Biochemist: A phenylalanine sits among the polar residues of one helix in our target, the transcription antitermination protein NusB from Carnobacteriaceae.

The target's sequence: MSLTRRDIREKALQALFQLSANEGLTIDQAIQQALTSEDELQDEVEVVEVPKYLDLVVTGVLQNQAIIDEKIQANLENWSMNRLAKTDLIIMRVAIFEMLYVTDVPGRVALNEALEITKLYSDEKSRKFVNGVLAKIVDQEN

The starting minibinder, 71 residues long: MAEKLIKKLDEYAEKTGFPPLRLIGKIKRFIEKHPKKSFKEIEKDKEFQEMIKNSSKKSKKIFKKIKKVLQ

Folding the sequences together gives this model.
Amino acid sequence: MSLTRRDIREKALQALFQLSANEGLTIDQAIQQALTSEDELQDEVEVVEVPKYLDLVVTGVLQNQAIIDEKIQANLENWSMNRLAKTDLIIMRVAIFEMLYVTDVPGRVALNEALEITKLYSDEKSRKFVNGVLAKIVDQEN
Amino acid sequence: MAEKLIKKLDEYAEKTGFPPLRLIGKIKRFIEKHPKKSFKEIEKDKEFQEMIKNSSKKSKKIFKKIKKVLQ
């Protein structure tokens, strides 16, 4: 079954969330758990082939997290990253990874996709916050 | 009241090994639409009940756990 890039970004959010919450979980395990989640793969009972883009995003966010988090922190003004809901933080990490490292994803597209994800996984206060941070970063990165 | 419920949902997600992030998101948005209602009042809302009823069997099972956190 072929997943869209939007579906893959949702799965990346799920996998990255699990990795942050579970000390003993490997990347491969987190990706497989995200791909077999009840909401997305109800009729599939077997190990699912990992889309290359999903692996790219999950590993890329983790490998570049320090750089990505510096950009978030620089655009929080007087806010601490510890005050952010984890889902919002991870949504922003995925978007910034795409902005910085995925050449066929324009920065505005990464921003818009992040906002669509917040509509599904977060509240309107979070959406406004995510938009404010990511819009500044898009402007800085052209 | 809505902010307290949303915080409880975020805490549940962070402490759960396999959190149903999309279901949690749907619940958050519903709570936000009814910022002055308690969760007991939200549970009785027909639109909320329909949202849960239209969820998968596994999501309904997980919702029972979420309900305990919000009560």

Structural biologist: That is the target's F17, and the binder's A13, P19 and L21 initially rest against it. All the structures and effects we discuss come from computation, not experiment.

Biochemist: The first trial makes the binder replacements D10F, E14W and K58Y. D10 grazes the target's A85, E14 lies against its K86, and K58 has no stable partner. Should this combination be avoided?

Structural biologist: Yes, predicted binding drops, and no reliable complex emerges. The aromatic rings may be too bulky, but we cannot single one out.

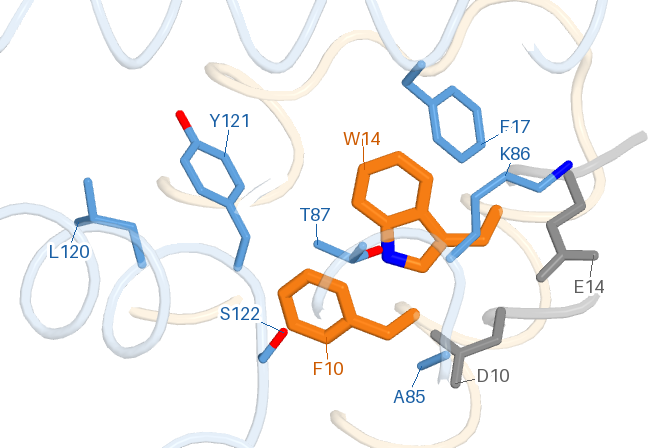
Binder replacements E14W and D10F near the target's F17, A85 and K86, with old side chains gray, new ones orange and target residues blue. The close-ups each come from a single predicted structure, whose polar contacts are dashed; some don't hold up in repeat predictions, and the text doesn't count them.

Biochemist: Will the target be bound less tightly after K36E, at a loop position with no lasting target contact?

Structural biologist: No, about equally tightly in the prediction. The glutamate finds no partner either, and although contacts shift around binder positions 17 to 20, the starting design remains the baseline.

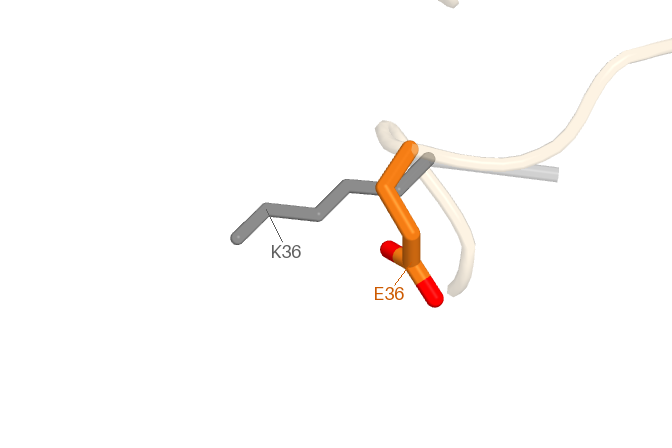
K36E, with no target residue close enough to draw.

Biochemist: The binder's F18 leans on the target's Q18 and Q33. True or false: the F18L variant binds less tightly than the baseline.

Structural biologist: False; computed binding is roughly equal, so F18 stays. Leucine only brushes the target's F17 and Q18, while the binder's P20 settles against the target's L13, F17 and Y121, perhaps compensating.

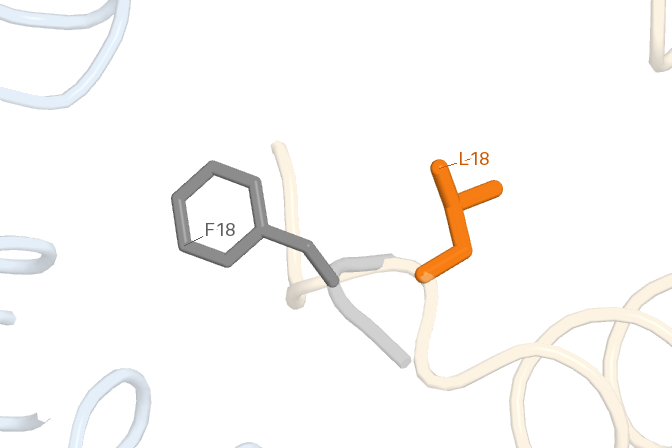
F18L, with the old binder laid onto the new pose.

Biochemist: The binder's R22 forms a salt bridge with the target's E10 and touches its L120 and Y121. The binder's E32 meets the target's D123 and E124. Should R22K with E32R be avoided?

Structural biologist: No, the pair boosts predicted binding and becomes the baseline. K22 keeps those partners and adds a backbone hydrogen bond with the target's D39. R32 forms a salt bridge with the target's D123, despite lying near its positive K125. Turning repulsion into attraction plausibly helps, though neither replacement is tested alone.

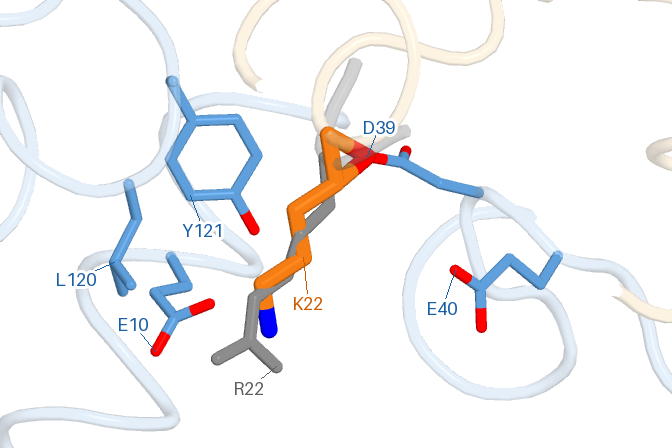
R22K beside the target's E10, D39, L120 and Y121.

Biochemist: K22H and R32E alter those salt-bridging residues, and I42L changes one away from the interface. Will the target be bound less tightly with all three?

Structural biologist: Yes, far less tightly by prediction, with no dependable pose. Histidine is mostly uncharged and glutamate would again face the target's D123, so lost charge pairing is a likely cause.

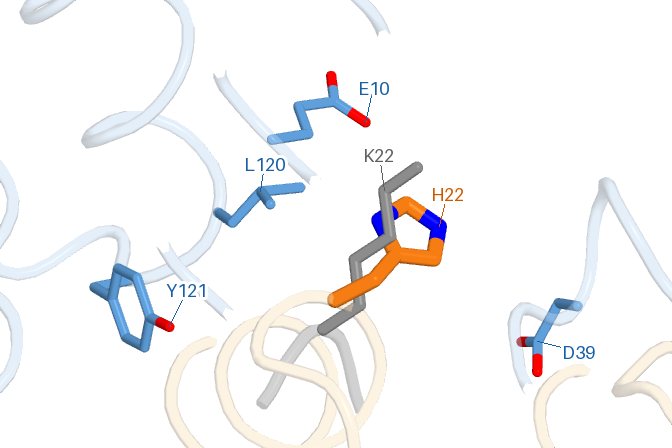
K22H near the target's E10, D39, L120 and Y121.

Biochemist: The binder's loop residue P20 now just skims the target's D39. True or false: P20D weakens binding.

Structural biologist: False; it is predicted to bind more tightly, and we keep it. D20 itself has no steady partner, but the binder's E14 gains contact with the target's F17 and a hydrogen bond to the K86 backbone. The binder's G17 also switches its backbone hydrogen bond from the target's N22 to Q18. Removing proline's constraint may let the loop reseat.

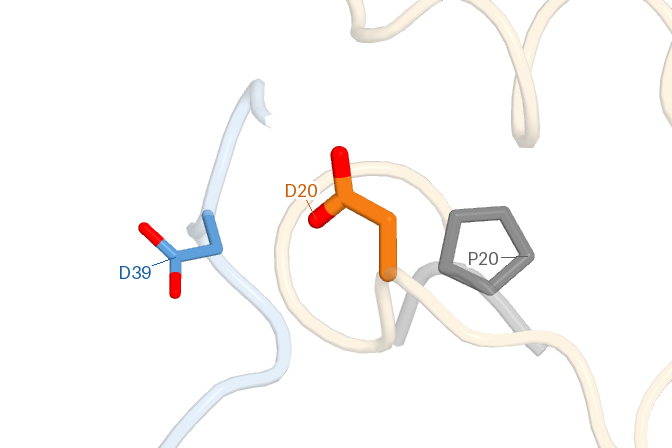
P20D near the target's D39.

Biochemist: Next come F18Q, R29W and R32H. F18 lightly touches the target's F17 helix, R29 hydrogen-bonds to the backbone of the target's K119, L120 and S122, and R32 pairs with its D123. Should we avoid these?

Structural biologist: Yes, predicted binding drops sharply, and the binder cannot be placed with confidence. Losing both arginines probably strips away polar anchors, though their separate shares are unknown.

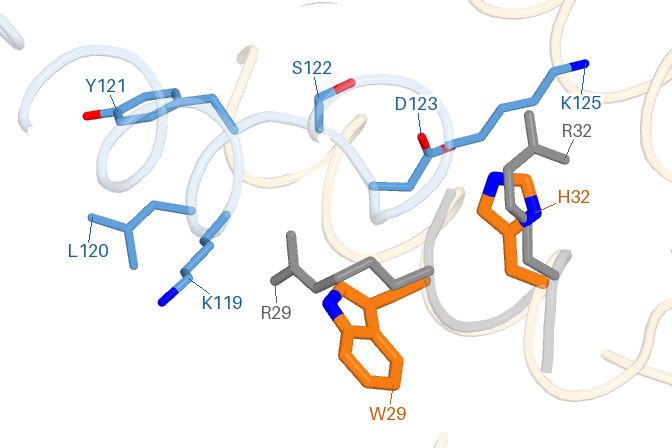
R29W and R32H near the target's K119, L120, S122 and D123, with the variant laid onto the earlier pose.

Biochemist: The binder's E14 touches the target's F17 and K86 and bonds to the latter's backbone. Will the target be bound less tightly after E14H?

Structural biologist: Yes, much less tightly in the model, which yields no convincing complex. Histidine lacks glutamate's charge and may not reach that backbone at a suitable angle.

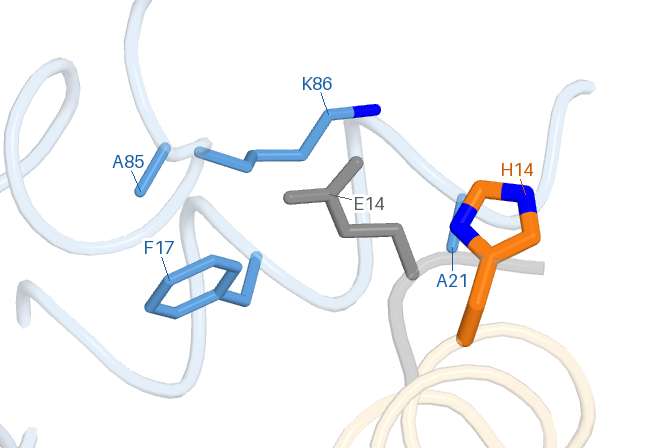
E14H beside the target's F17, A21, A85 and K86.

Biochemist: The binder's I6 makes only glancing contact with the target's D123. True or false: I6Y binds less tightly than the baseline.

Structural biologist: True, and the predicted loss is large. Tyrosine also just grazes D123, so its own contacts explain little. However, the binder's K28 loses a hydrogen bond to the target's S122, and R32 loses packing against D123, suggesting that the ring disturbs the neighboring helix.

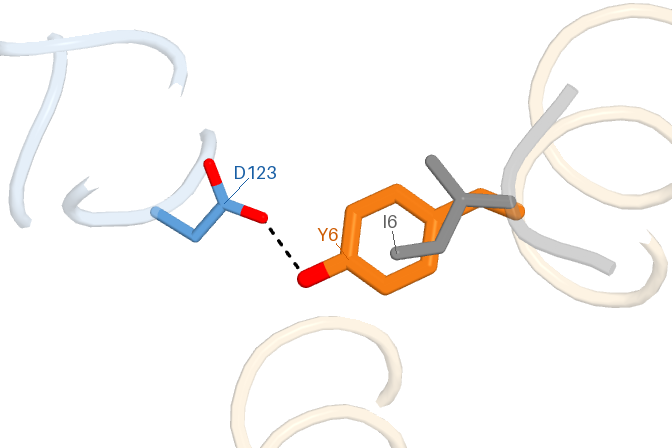
I6Y near the target's D123.

Biochemist: Should K28V, which replaces the lysine bonded to the target's S122, be avoided?

Structural biologist: Yes, computed binding falls steeply, leaving no trustworthy pose. Valine's short side chain cannot make that hydrogen bond, and its branching suits a helix less well; either could matter.

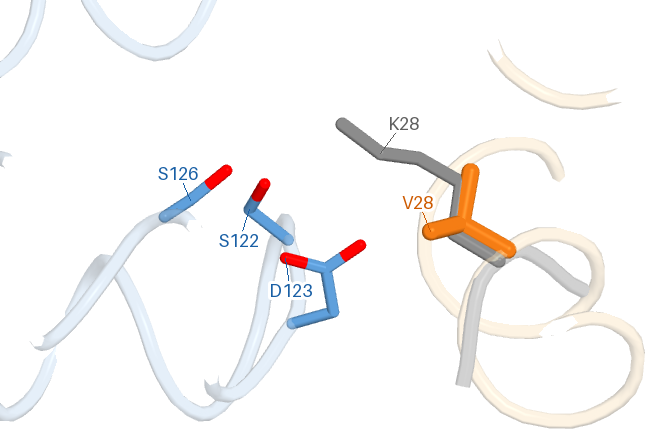
K28V near the target's S122, D123 and S126, with the variant laid onto the earlier pose.

Biochemist: Besides its backbone bonds, the binder's R29 rests on the target's L120 and D123. Will the target be bound less tightly after R29H?

Structural biologist: No, about equally tightly by prediction, so the baseline stands. Histidine still hydrogen-bonds to the backbone of the target's K119 and L120. Donating those bonds seems to matter more here than arginine's charge.

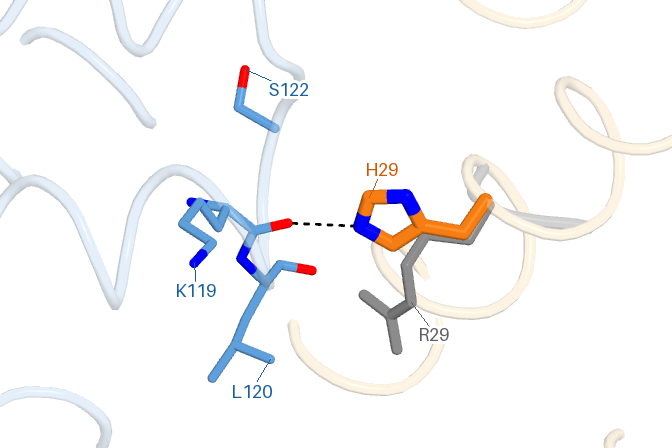
R29H by the target's K119, L120 and S122, with the old binder laid onto the new pose.

Biochemist: The binder's D10 grazes the target's A85, while K22 pairs with the target's E10 and touches its Y121. True or false: D10S with K22P weakens binding.

Structural biologist: True; predicted binding is far weaker, with no credible docking. Proline removes the salt bridge and can distort a helix, making it the likelier culprit, although D10S may contribute.

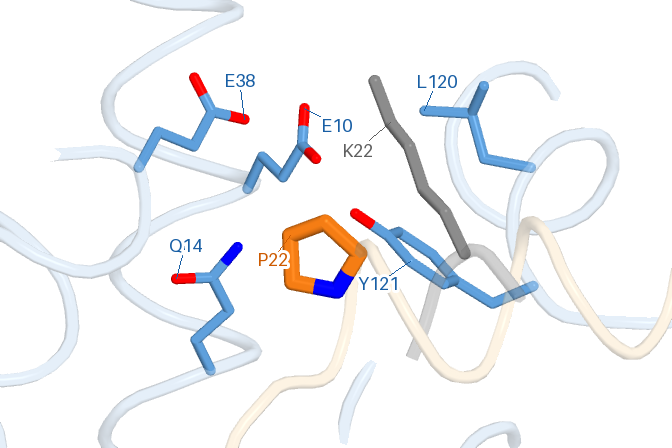
K22P near the target's E10, Q14, L120 and Y121.

Biochemist: Back to the binder's E14, against the target's F17 and K86. Should E14K be avoided?

Structural biologist: Yes, predicted binding drops greatly. Lysine still touches K86 but loses F17 and the backbone hydrogen bond. Together with histidine's result, this suggests the position needs a well-placed acceptor, preferably negative beside the target's lysine.

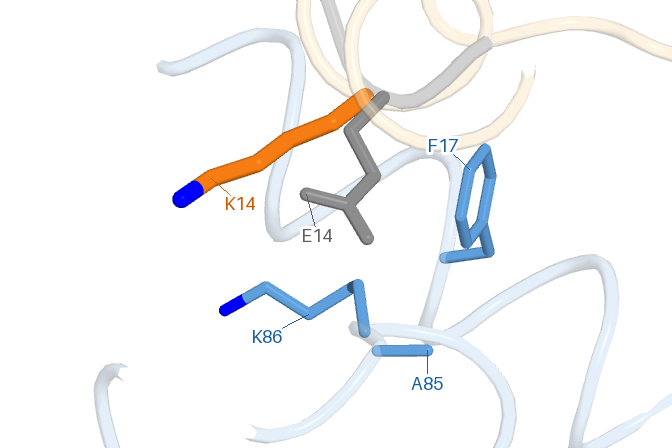
E14K beside the target's F17, A85 and K86.

Biochemist: The binder's S56 lies in a loop without a consistent target contact. Will the target be bound less tightly after S56T?

Structural biologist: No, more tightly according to the prediction, and it joins the baseline. Threonine nestles against the target's E40, its extra methyl group presumably supplying surface that serine lacks.

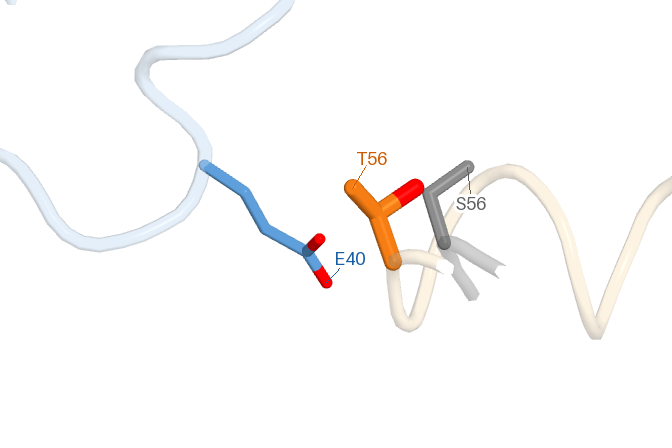
S56T beside the target's E40.

Biochemist: Now F18L returns, with E43I and E47D. F18's backbone bonds to the target's Q14, and neither glutamate steadily touches the target. True or false: this variant binds less tightly.

Structural biologist: False; it is expected to bind more tightly, so all three carry forward. L18's backbone bonds to the target's Q18, while I43 and D47 make no lasting contact. The binder's E3 gains packing on the target's K125, and K58 bonds to the target's S37 backbone, though other backbone bonds disappear. F18L was neutral in an earlier setting, so the credit remains unassigned.

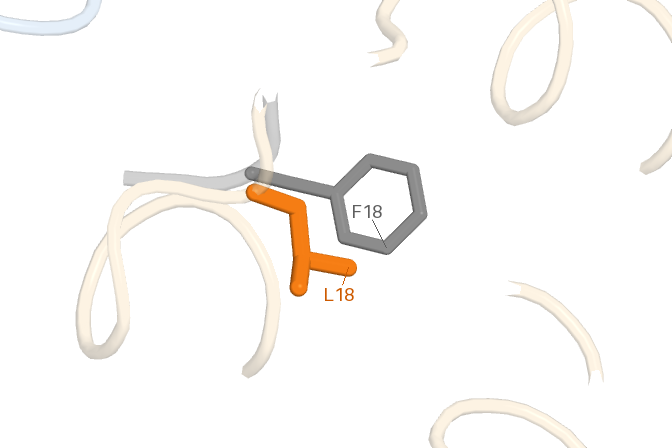
F18L, with no target residue near enough to show.

Biochemist: The binder's K22 pairs with the target's E10, K28 bonds to its S122, and R29 to its backbone around L120. Should K22Y, K28H and R29D together be avoided?

Structural biologist: Yes, predicted binding plunges, and the pose becomes uncertain. The salt bridge cannot survive, and aspartate would offer backbone carbonyls a negative charge instead of a donor. Any of the three could contribute.

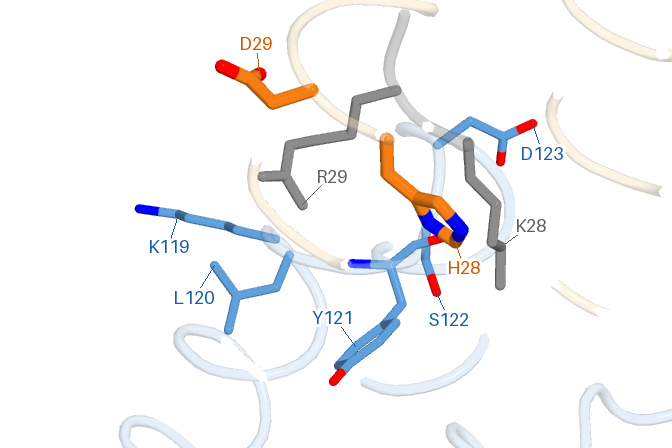
R29D and K28H near the target's K119, L120, S122 and D123.

Biochemist: Which design is best overall?

Structural biologist: The one carrying F18L, P20D, R22K, E32R, E43I, E47D and S56T. Its modelled interface is confident, and its predicted binding is far better than at the start.

Its sequence: MAEKLIKKLDEYAEKTGLPDLKLIGKIKRFIRKHPKKSFKEIIKDKDFQEMIKNSTKKSKKIFKKIKKVLQ

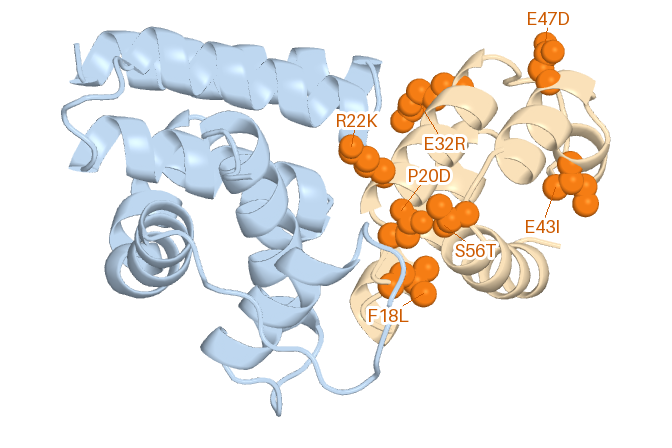
The final complex, with the target pale blue, the binder pale orange and side chains that differ from the start as orange spheres.

Biochemist: So what does this target want from a binder?

Structural biologist: The predictions favor polar anchors around a hydrophobic center. There the binder's L21, never varied, covers the target's L13, F17 and Y121. Binder position 14 suits glutamate, reaching the target's F17 and K86. Positive residues at binder positions 22 and 32 complement the target's E10 and D123, while the binder's E3 pairs with the target's K125. Position 28 suits a long donor for the target's S122, and position 29 a donor for the nearby backbone, either arginine or histidine. In the binder's loops, the models prefer aspartate to proline at 20, and threonine to serine at 56.

They disfavor histidine or lysine at binder position 14, tyrosine at 6, valine at 28, and combinations that remove the positive charge at 22 or 32.